# Substitutions in a minibinder against NusG

The target was the transcription termination/antitermination protein NusG from Thermoanaerobacterium.

Target sequence: MIETKEKPKWYAVQTLTNHENKVKQKIDMIIQNGTYKNLILRAEVPTQKETVRQNGKIKEVEKKLLPSYVLVKMVMTRDTWYVIRNIKGVVGYVGPDRQPVPLSNEELRRIFVYDTENYGLFNVNDNVLVKDGPFTGCIGTVKELNKNGVSVYLTMFDRETKVDFNYEQLEKIS

Starting binder: SEELAEEYRRRAERYAERFAARNFRLARELQAGRISSEEVHRRSRERMRRFEWQLEQLGEELAAQ

The two are predicted to dock like this:
């Protein structure tokens, strides 16, 4: 097999209803074990934050944007196709005749703009600049990626301090 | 007095604005490939230490009133 210059793309994987998170968990385990390093990179169940009013208070809740779908960032090969398709709860790939078709940039924008415009924008060890809040101007490195934000190590008073930020407060600078 | 506290607050805000502006420029240098990641962090730490010192000085001056 000659690899190399194939870029990972986002594919939509249809699942049985209410199996989205179970399928995501299985894909996350496959990613962690390293068998498909650099080929299967990320799986997401996209959600949308909704603001509701309850007892006069504003509250945020999360709602699945695409019920019965998991988005997978991967290089499509026979082996990666097969391992994802065989996960319990997977119905198949989205595309004509069940042939996987990567999401277009327009589709990605629609899916990711409502909740987290930039799934995959930040990686651990990225250099980031704080654009907003009491830490504006600080430069640090990404330590953890969370569903709702990013944990960053900042050096303050000669000590590393972990501070949590929303995605909107940060800019990737390398 | 309230007037004195407000004066010190404005001075601290000016220090914070200068710190942020300088680090915004530093980030642009990194993005343009003109400096390394190691250099960005080194300079950012130096500027953070200076900013922290400025805030300490303001706090001491105010307490001495």
């Amino acid at each position: 097999m000659i690899e190399t210059k194939e870029k990972p793309k986002w594919y939509a994987v249809q699942t049985l209803t209410n199996h989205e998170n179970k399928v995501k968990q299985k894909i996350d385990m496959i990613i962690q074990n390293g068998t498909y390093k650099n080929l299967i990179l990320r799986a997401e169940v996209p959600t949308q934050k909704e603001t509701v009013r309850q007892n006069g208070k504003i509250k945020e809740v999360e709602k699945k944007l695409l019920p019965s779908y998991v988005l997978v960032k991967m290089v499509m090969t026979r082996d990666t196709w097969y391992v994802i398709r065989n996960i319990k709860g997977v119905v198949g790939y989205v595309g004509p005749d069940r042939q996987p078709v990567p999401l277009s940039n327009e589709e990605l924008r629609r899916i990711f703009v409502y909740d987290t415009e930039n799934y995959g924008l930040f990686n651990v060890n990225d250099n980031v600049l704080v654009k907003d809040g009491p830490f504006t101007g600080c430069i640090g490195t990404v330590k953890e990626l969370n569903k709702n934000g990013v944990s960053v190590y900042l050096t303050m008073f000669d000590r590393e301090t972990k501070v949590d930020f929303n995605y909107e407060q940060l800019e990737k600078i390398s | 007095s309230e007037e004195l506290a407000e004066e010190y607050r404005r001075r601290a805000e000016r220090y914070a604005e200068r710190f942020a502006a300088r680090n915004f420029r530093l980030a642009r240098e990194l993005q343009a490939g003109r400096i390394s990641s190691e250099e960005v962090h080194r300079r950012s730490r130096e500027r953070m230490r200076r900013f922290e010192w400025q805030l300490e000085q303001l706090g001491e001056e105010l307490a001495a009133q």

All structures, and every verdict on whether binding rose or fell, were computed rather than measured.

## S44D

Following S44D, the target was predicted to be bound less well than by the starting design. Serine and aspartate both rested against target I139 from the binder's second helix, so the likely cost was placing a charge beside a hydrophobic side chain.

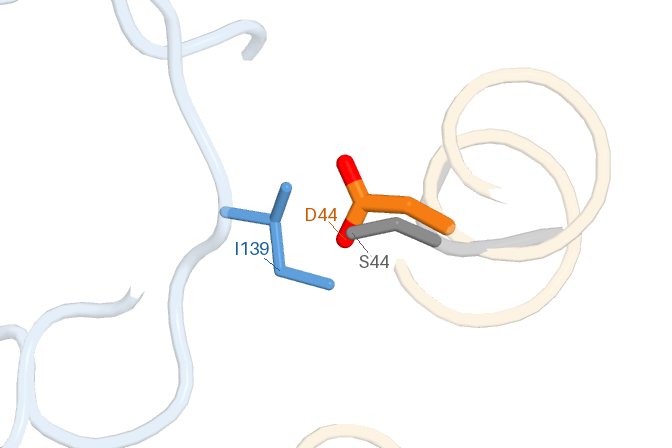
S44D beside target I139, with the old side chain gray, the new one orange and the target blue. Only one of the repeated predictions is pictured each time, with dashes for its possible hydrogen bonds; only those that persist from model to model count as bonds in the text.

## R28L/E52R

Predicted affinity after R28L/E52R stood far below that of the current lead, still the starting design. R28 had formed a salt bridge with target E171, while E52 had lain against target F157 and hydrogen-bonded to its backbone. Leucine cannot form that bridge and arginine reversed the charge at 52, but without a reliable model of the complex, neither could be singled out.

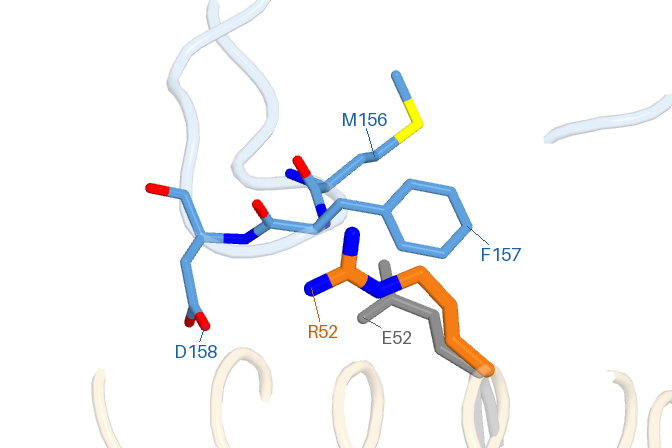
E52R near target M156, F157 and D158, overlaid on the earlier pose.

## N23L/L30Y/R45K

With N23L/L30Y/R45K, computed affinity was greatly diminished, and the binder could not be placed with confidence. N23 had hydrogen-bonded to the backbone of target G137, L30 had touched target I173 and S174, and R45 had met target T155. Leucine's side chain cannot hydrogen-bond, one possible cause among several.

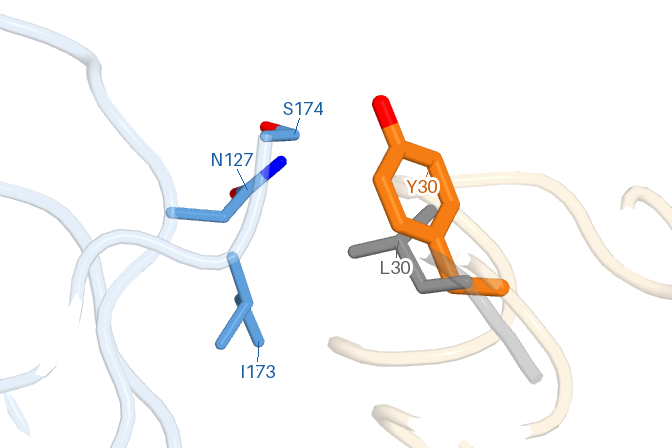
L30Y near target N127, I173 and S174, overlaid on the earlier pose.

## F24Y/R28N

The F24Y/R28N variant, modelled with the target, was seemingly a weaker binder. F24 had covered target L129, T136 and G137, whereas tyrosine kept only L129. The short, neutral N28 lost the salt bridge to target E171. Either loss could have contributed.

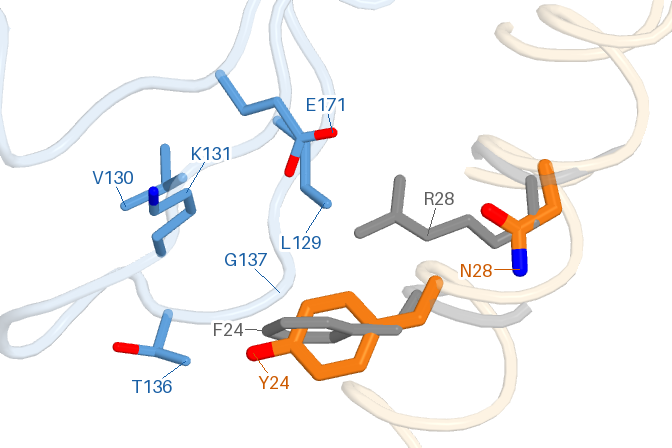
F24Y and R28N with target L129, T136, G137 and E171.

## Q31N/E52K

The predicted consequence of Q31N/E52K was much weaker binding, with no trustworthy pose. Q31 had hydrogen-bonded to target E171 and leaned on I173, a reach asparagine may lack. Lysine at 52, unable to accept a hydrogen bond, may also have disrupted the link to target F157.

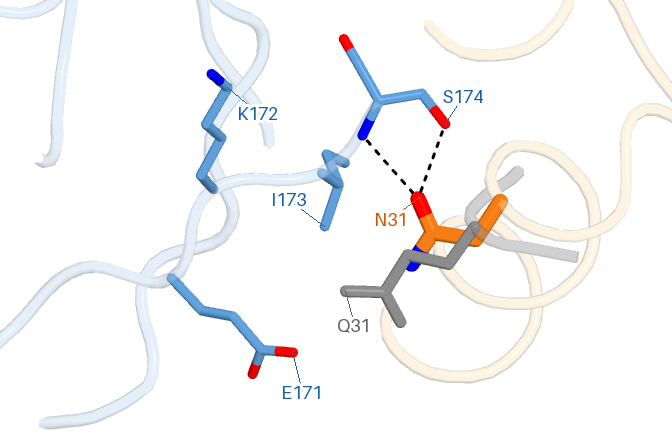
Q31N near target E171, K172 and I173.

## V40L

According to the prediction, V40L made the binder better at holding the target. Valine on the second helix had touched only target I139, while leucine also reached N127 and I173, apparently filling the space between them. This variant became the current lead.

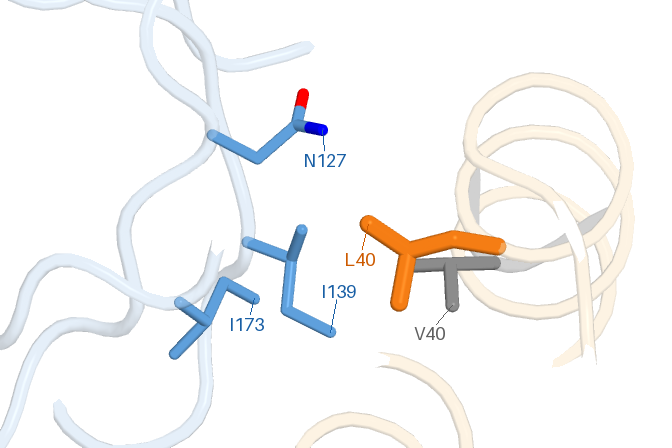
V40L among target N127, I139 and I173.

## F24M/S44I

Following F24M/S44I, the target was expected to be bound far less well than by the current lead. F24 had rested on target L129 and T136, and S44 on I139. Methionine may have been a poor substitute for the flat ring, or isoleucine too bulky, but the model was too uncertain to tell.

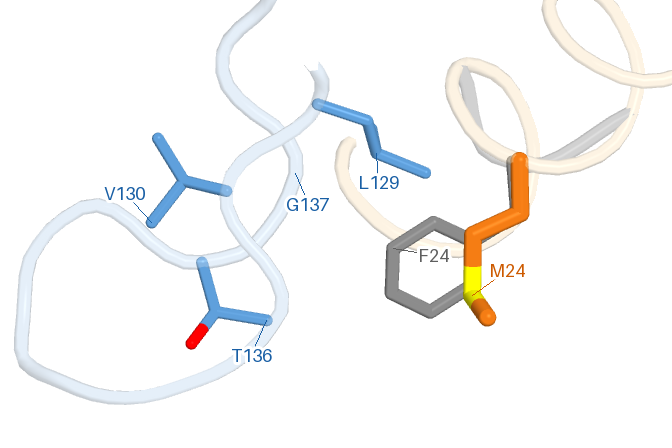
F24M near target L129, T136 and G137, overlaid on the earlier pose.

## F19L/A20R/N23R

Computed affinity after F19L/A20R/N23R fell far below the lead's, and no dependable complex emerged. These first-helix residues had fitted along target T136 to I139, with F19 on G137 and C138, A20 on T136, and N23 bonded to the G137 backbone. Long arginines plausibly crowded this close approach.

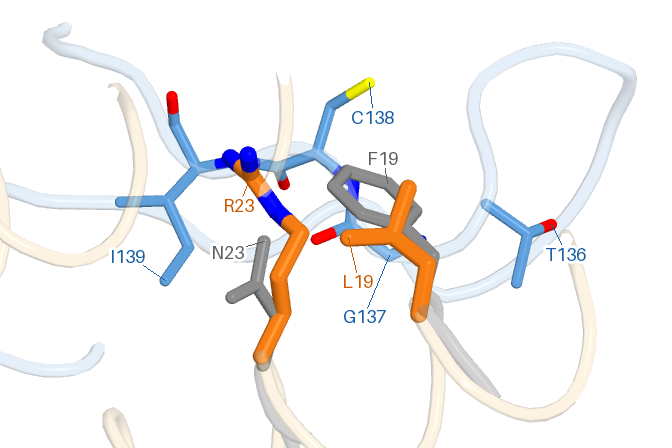
N23R and F19L along target T136 to I139, overlaid on the earlier pose.

## F19Y/Q31E/R49I

F19Y/Q31E/R49I left predicted affinity sharply reduced. Y19 kept target C138 but lost G137, and binder A20 parted from target T136. E31 still touched target I173, but a hydrogen bond to E171 gave way to a meeting of negative charges. I49 lost the salt bridge with target D158. Poorer electrostatics probably explained part of the drop.

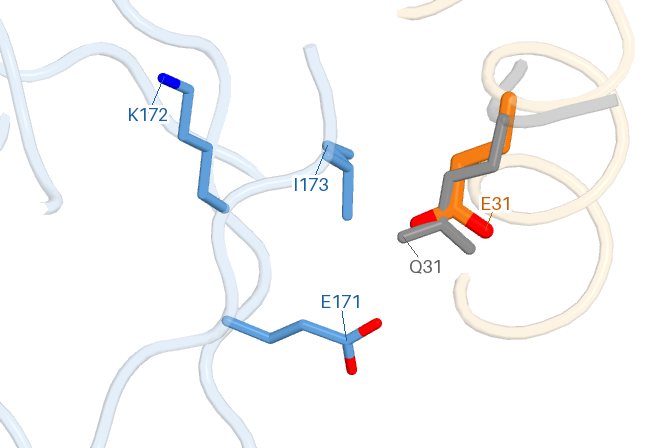
Q31E beside target E171, K172 and I173.

## L26I/S37Y/E52A

The modelled L26I/S37Y/E52A variant appeared a far weaker binder and had no well-defined pose. L26 had only grazed target I139, whereas S37 had hydrogen-bonded to target N127 and E52 to the F157 backbone. A bulky tyrosine and a short alanine could each have broken a polar anchor.

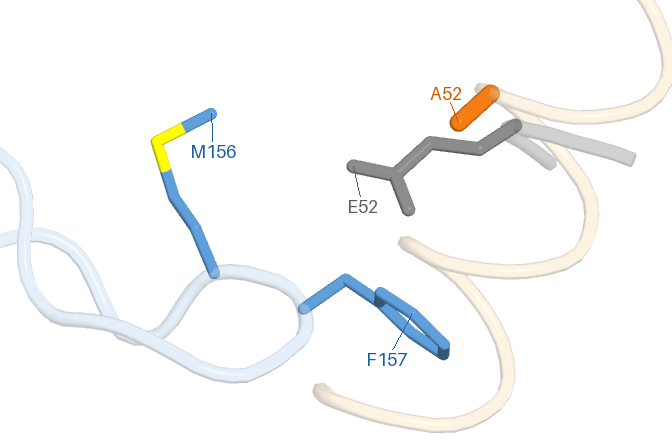
E52A near target M156 and F157.

## E52M

The computed consequence of E52M was weakened binding. Methionine kept neither glutamate's backbone hydrogen bond nor its packing against target F157, and a new contact between binder M48 and target M156 did not compensate. This lone substitution suggested that the carboxylate mattered, beyond the side chain's length.

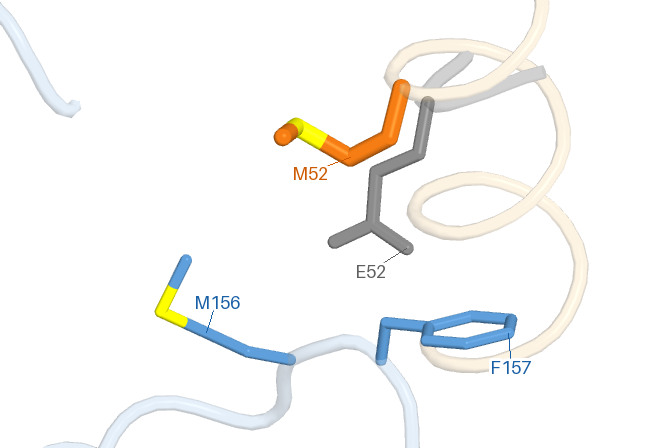
E52M beside target M156 and F157.

## L30F/A64S

By prediction, L30F/A64S gave the binder a better hold on the target. F30 kept leucine's contacts with target I173 and S174 and added N127 as the pose shifted. Position 64 lay off the interface before and after, so the larger ring was the likelier cause, though it was not tested alone. Both substitutions entered the current lead.

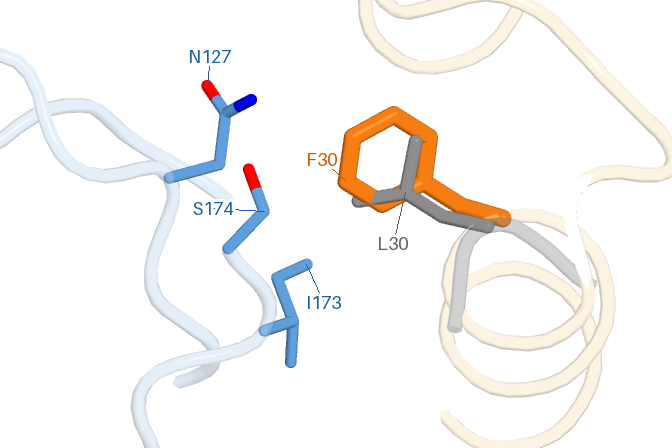
L30F with target N127, I173 and S174.

## N23S/F30M/E52M

Following N23S/F30M/E52M, the target was predicted to be bound far more weakly than by the current lead. S23 retained the hydrogen bond to target G137 but lost I139. M30 touched only target I173, and M52 met F157 without bonding to its backbone. The pose moved and binder H41 gained a hydrogen bond to target T155, apparently too little to offset the losses.

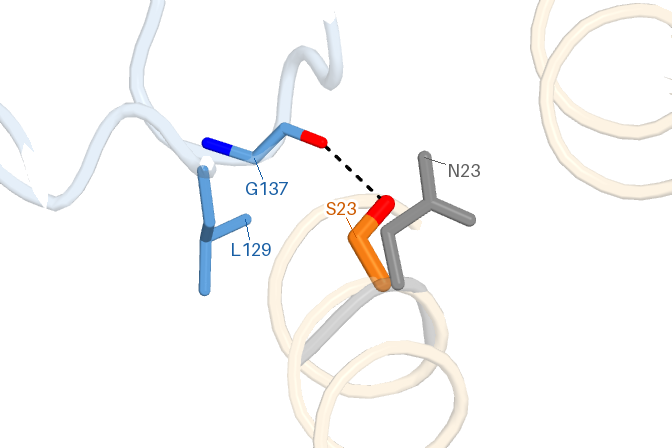
N23S near target L129 and G137, with the old binder overlaid on the new pose.

## F30H

Expected affinity after F30H stood below that of the current lead. In a shifted pose, histidine kept target I173 and S174 but lost N127. Its smaller, more polar ring probably covered this patch less well than phenylalanine's.

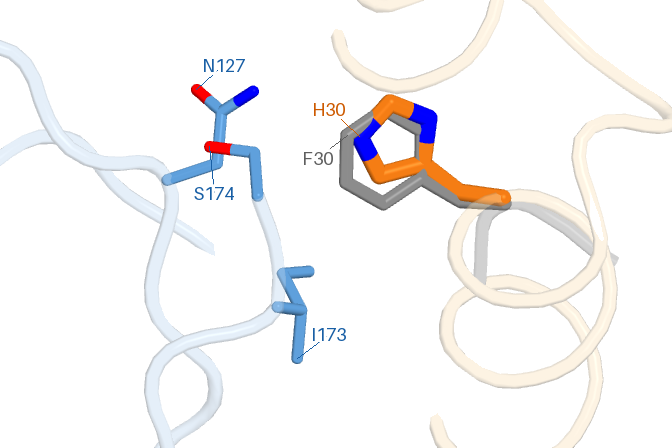
F30H near target N127, I173 and S174, with the old binder overlaid on the new pose.

## I35V/S37N/E56M

With I35V/S37N/E56M, computed affinity improved. N37 hydrogen-bonded to target N127, as serine had, while binder positions 35, in the loop, and 56, in the second helix, remained without lasting target contacts. The pose shifted and binder R45 left target T155. The contacts did not explain the gain, and the substitutions were carried forward together.

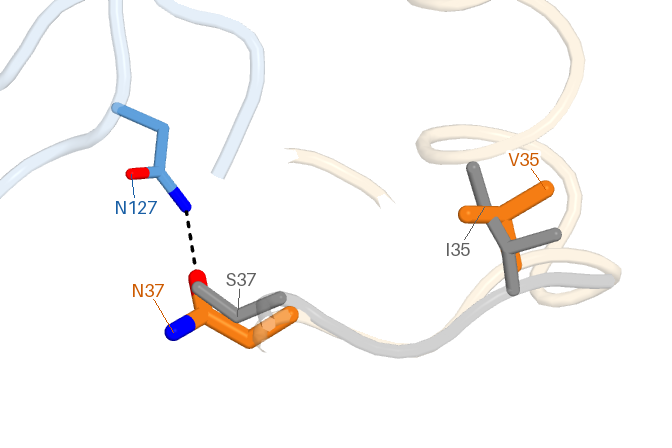
S37N and I35V, shown with target N127.

## A27F/L40W

According to the prediction, A27F/L40W made the binder much worse at holding the target, with no credible docked arrangement. A27 had sat against target I173, and L40 among N127, I139 and I173. Large aromatics at both positions probably overfilled this space.

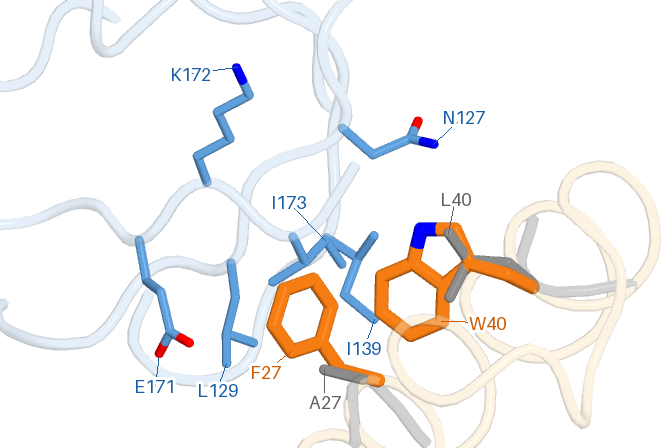
L40W and A27F near target N127, I139 and I173, overlaid on the earlier pose.

## The resulting design

The best design combined L30F, I35V, S37N, V40L, E56M and A64S. It had a confidently modelled interface and was predicted to bind far better than the start.

Final binder: SEELAEEYRRRAERYAERFAARNFRLAREFQAGRVSNEELHRRSRERMRRFEWQLMQLGEELASQ

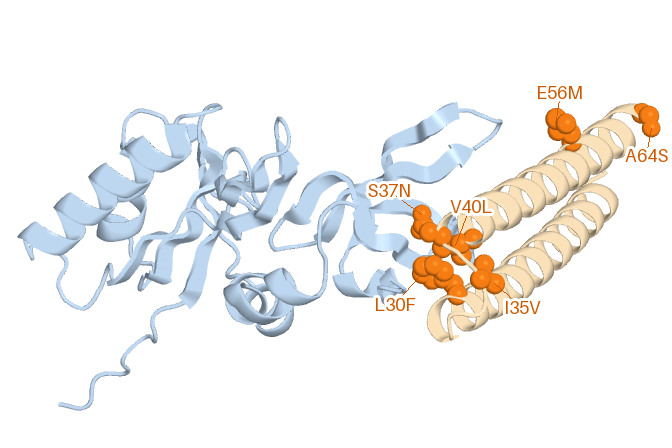
The final complex, with the target pale blue, the binder pale orange and side chains changed from the start as orange spheres.

## What this target wants from a binder

The predictions favored well-fitted hydrophobic side chains around target I139 and I173: leucine rather than valine at binder position 40, and phenylalanine rather than histidine at 30. The best design also kept small residues at 20, 27 and 44, with F19 and F24 covering the target's T136 to C138 stretch and L129.

Polar partners surrounded this packing. Binder N23 and E52 bonded to the backbones of target G137 and F157, binder N37 and H41 engaged target N127, binder R28 and Q31 met target E171, and binder R49 paired with target D158. Among these, only E52 was tested by itself.

The predictions argued most directly against aspartate at 44, methionine at 52 and histidine at 30. Combined substitutions suggested, less certainly, avoiding a negative charge facing target E171, the loss of either salt bridge, and bulky side chains where the binder's helices already lay close to the target.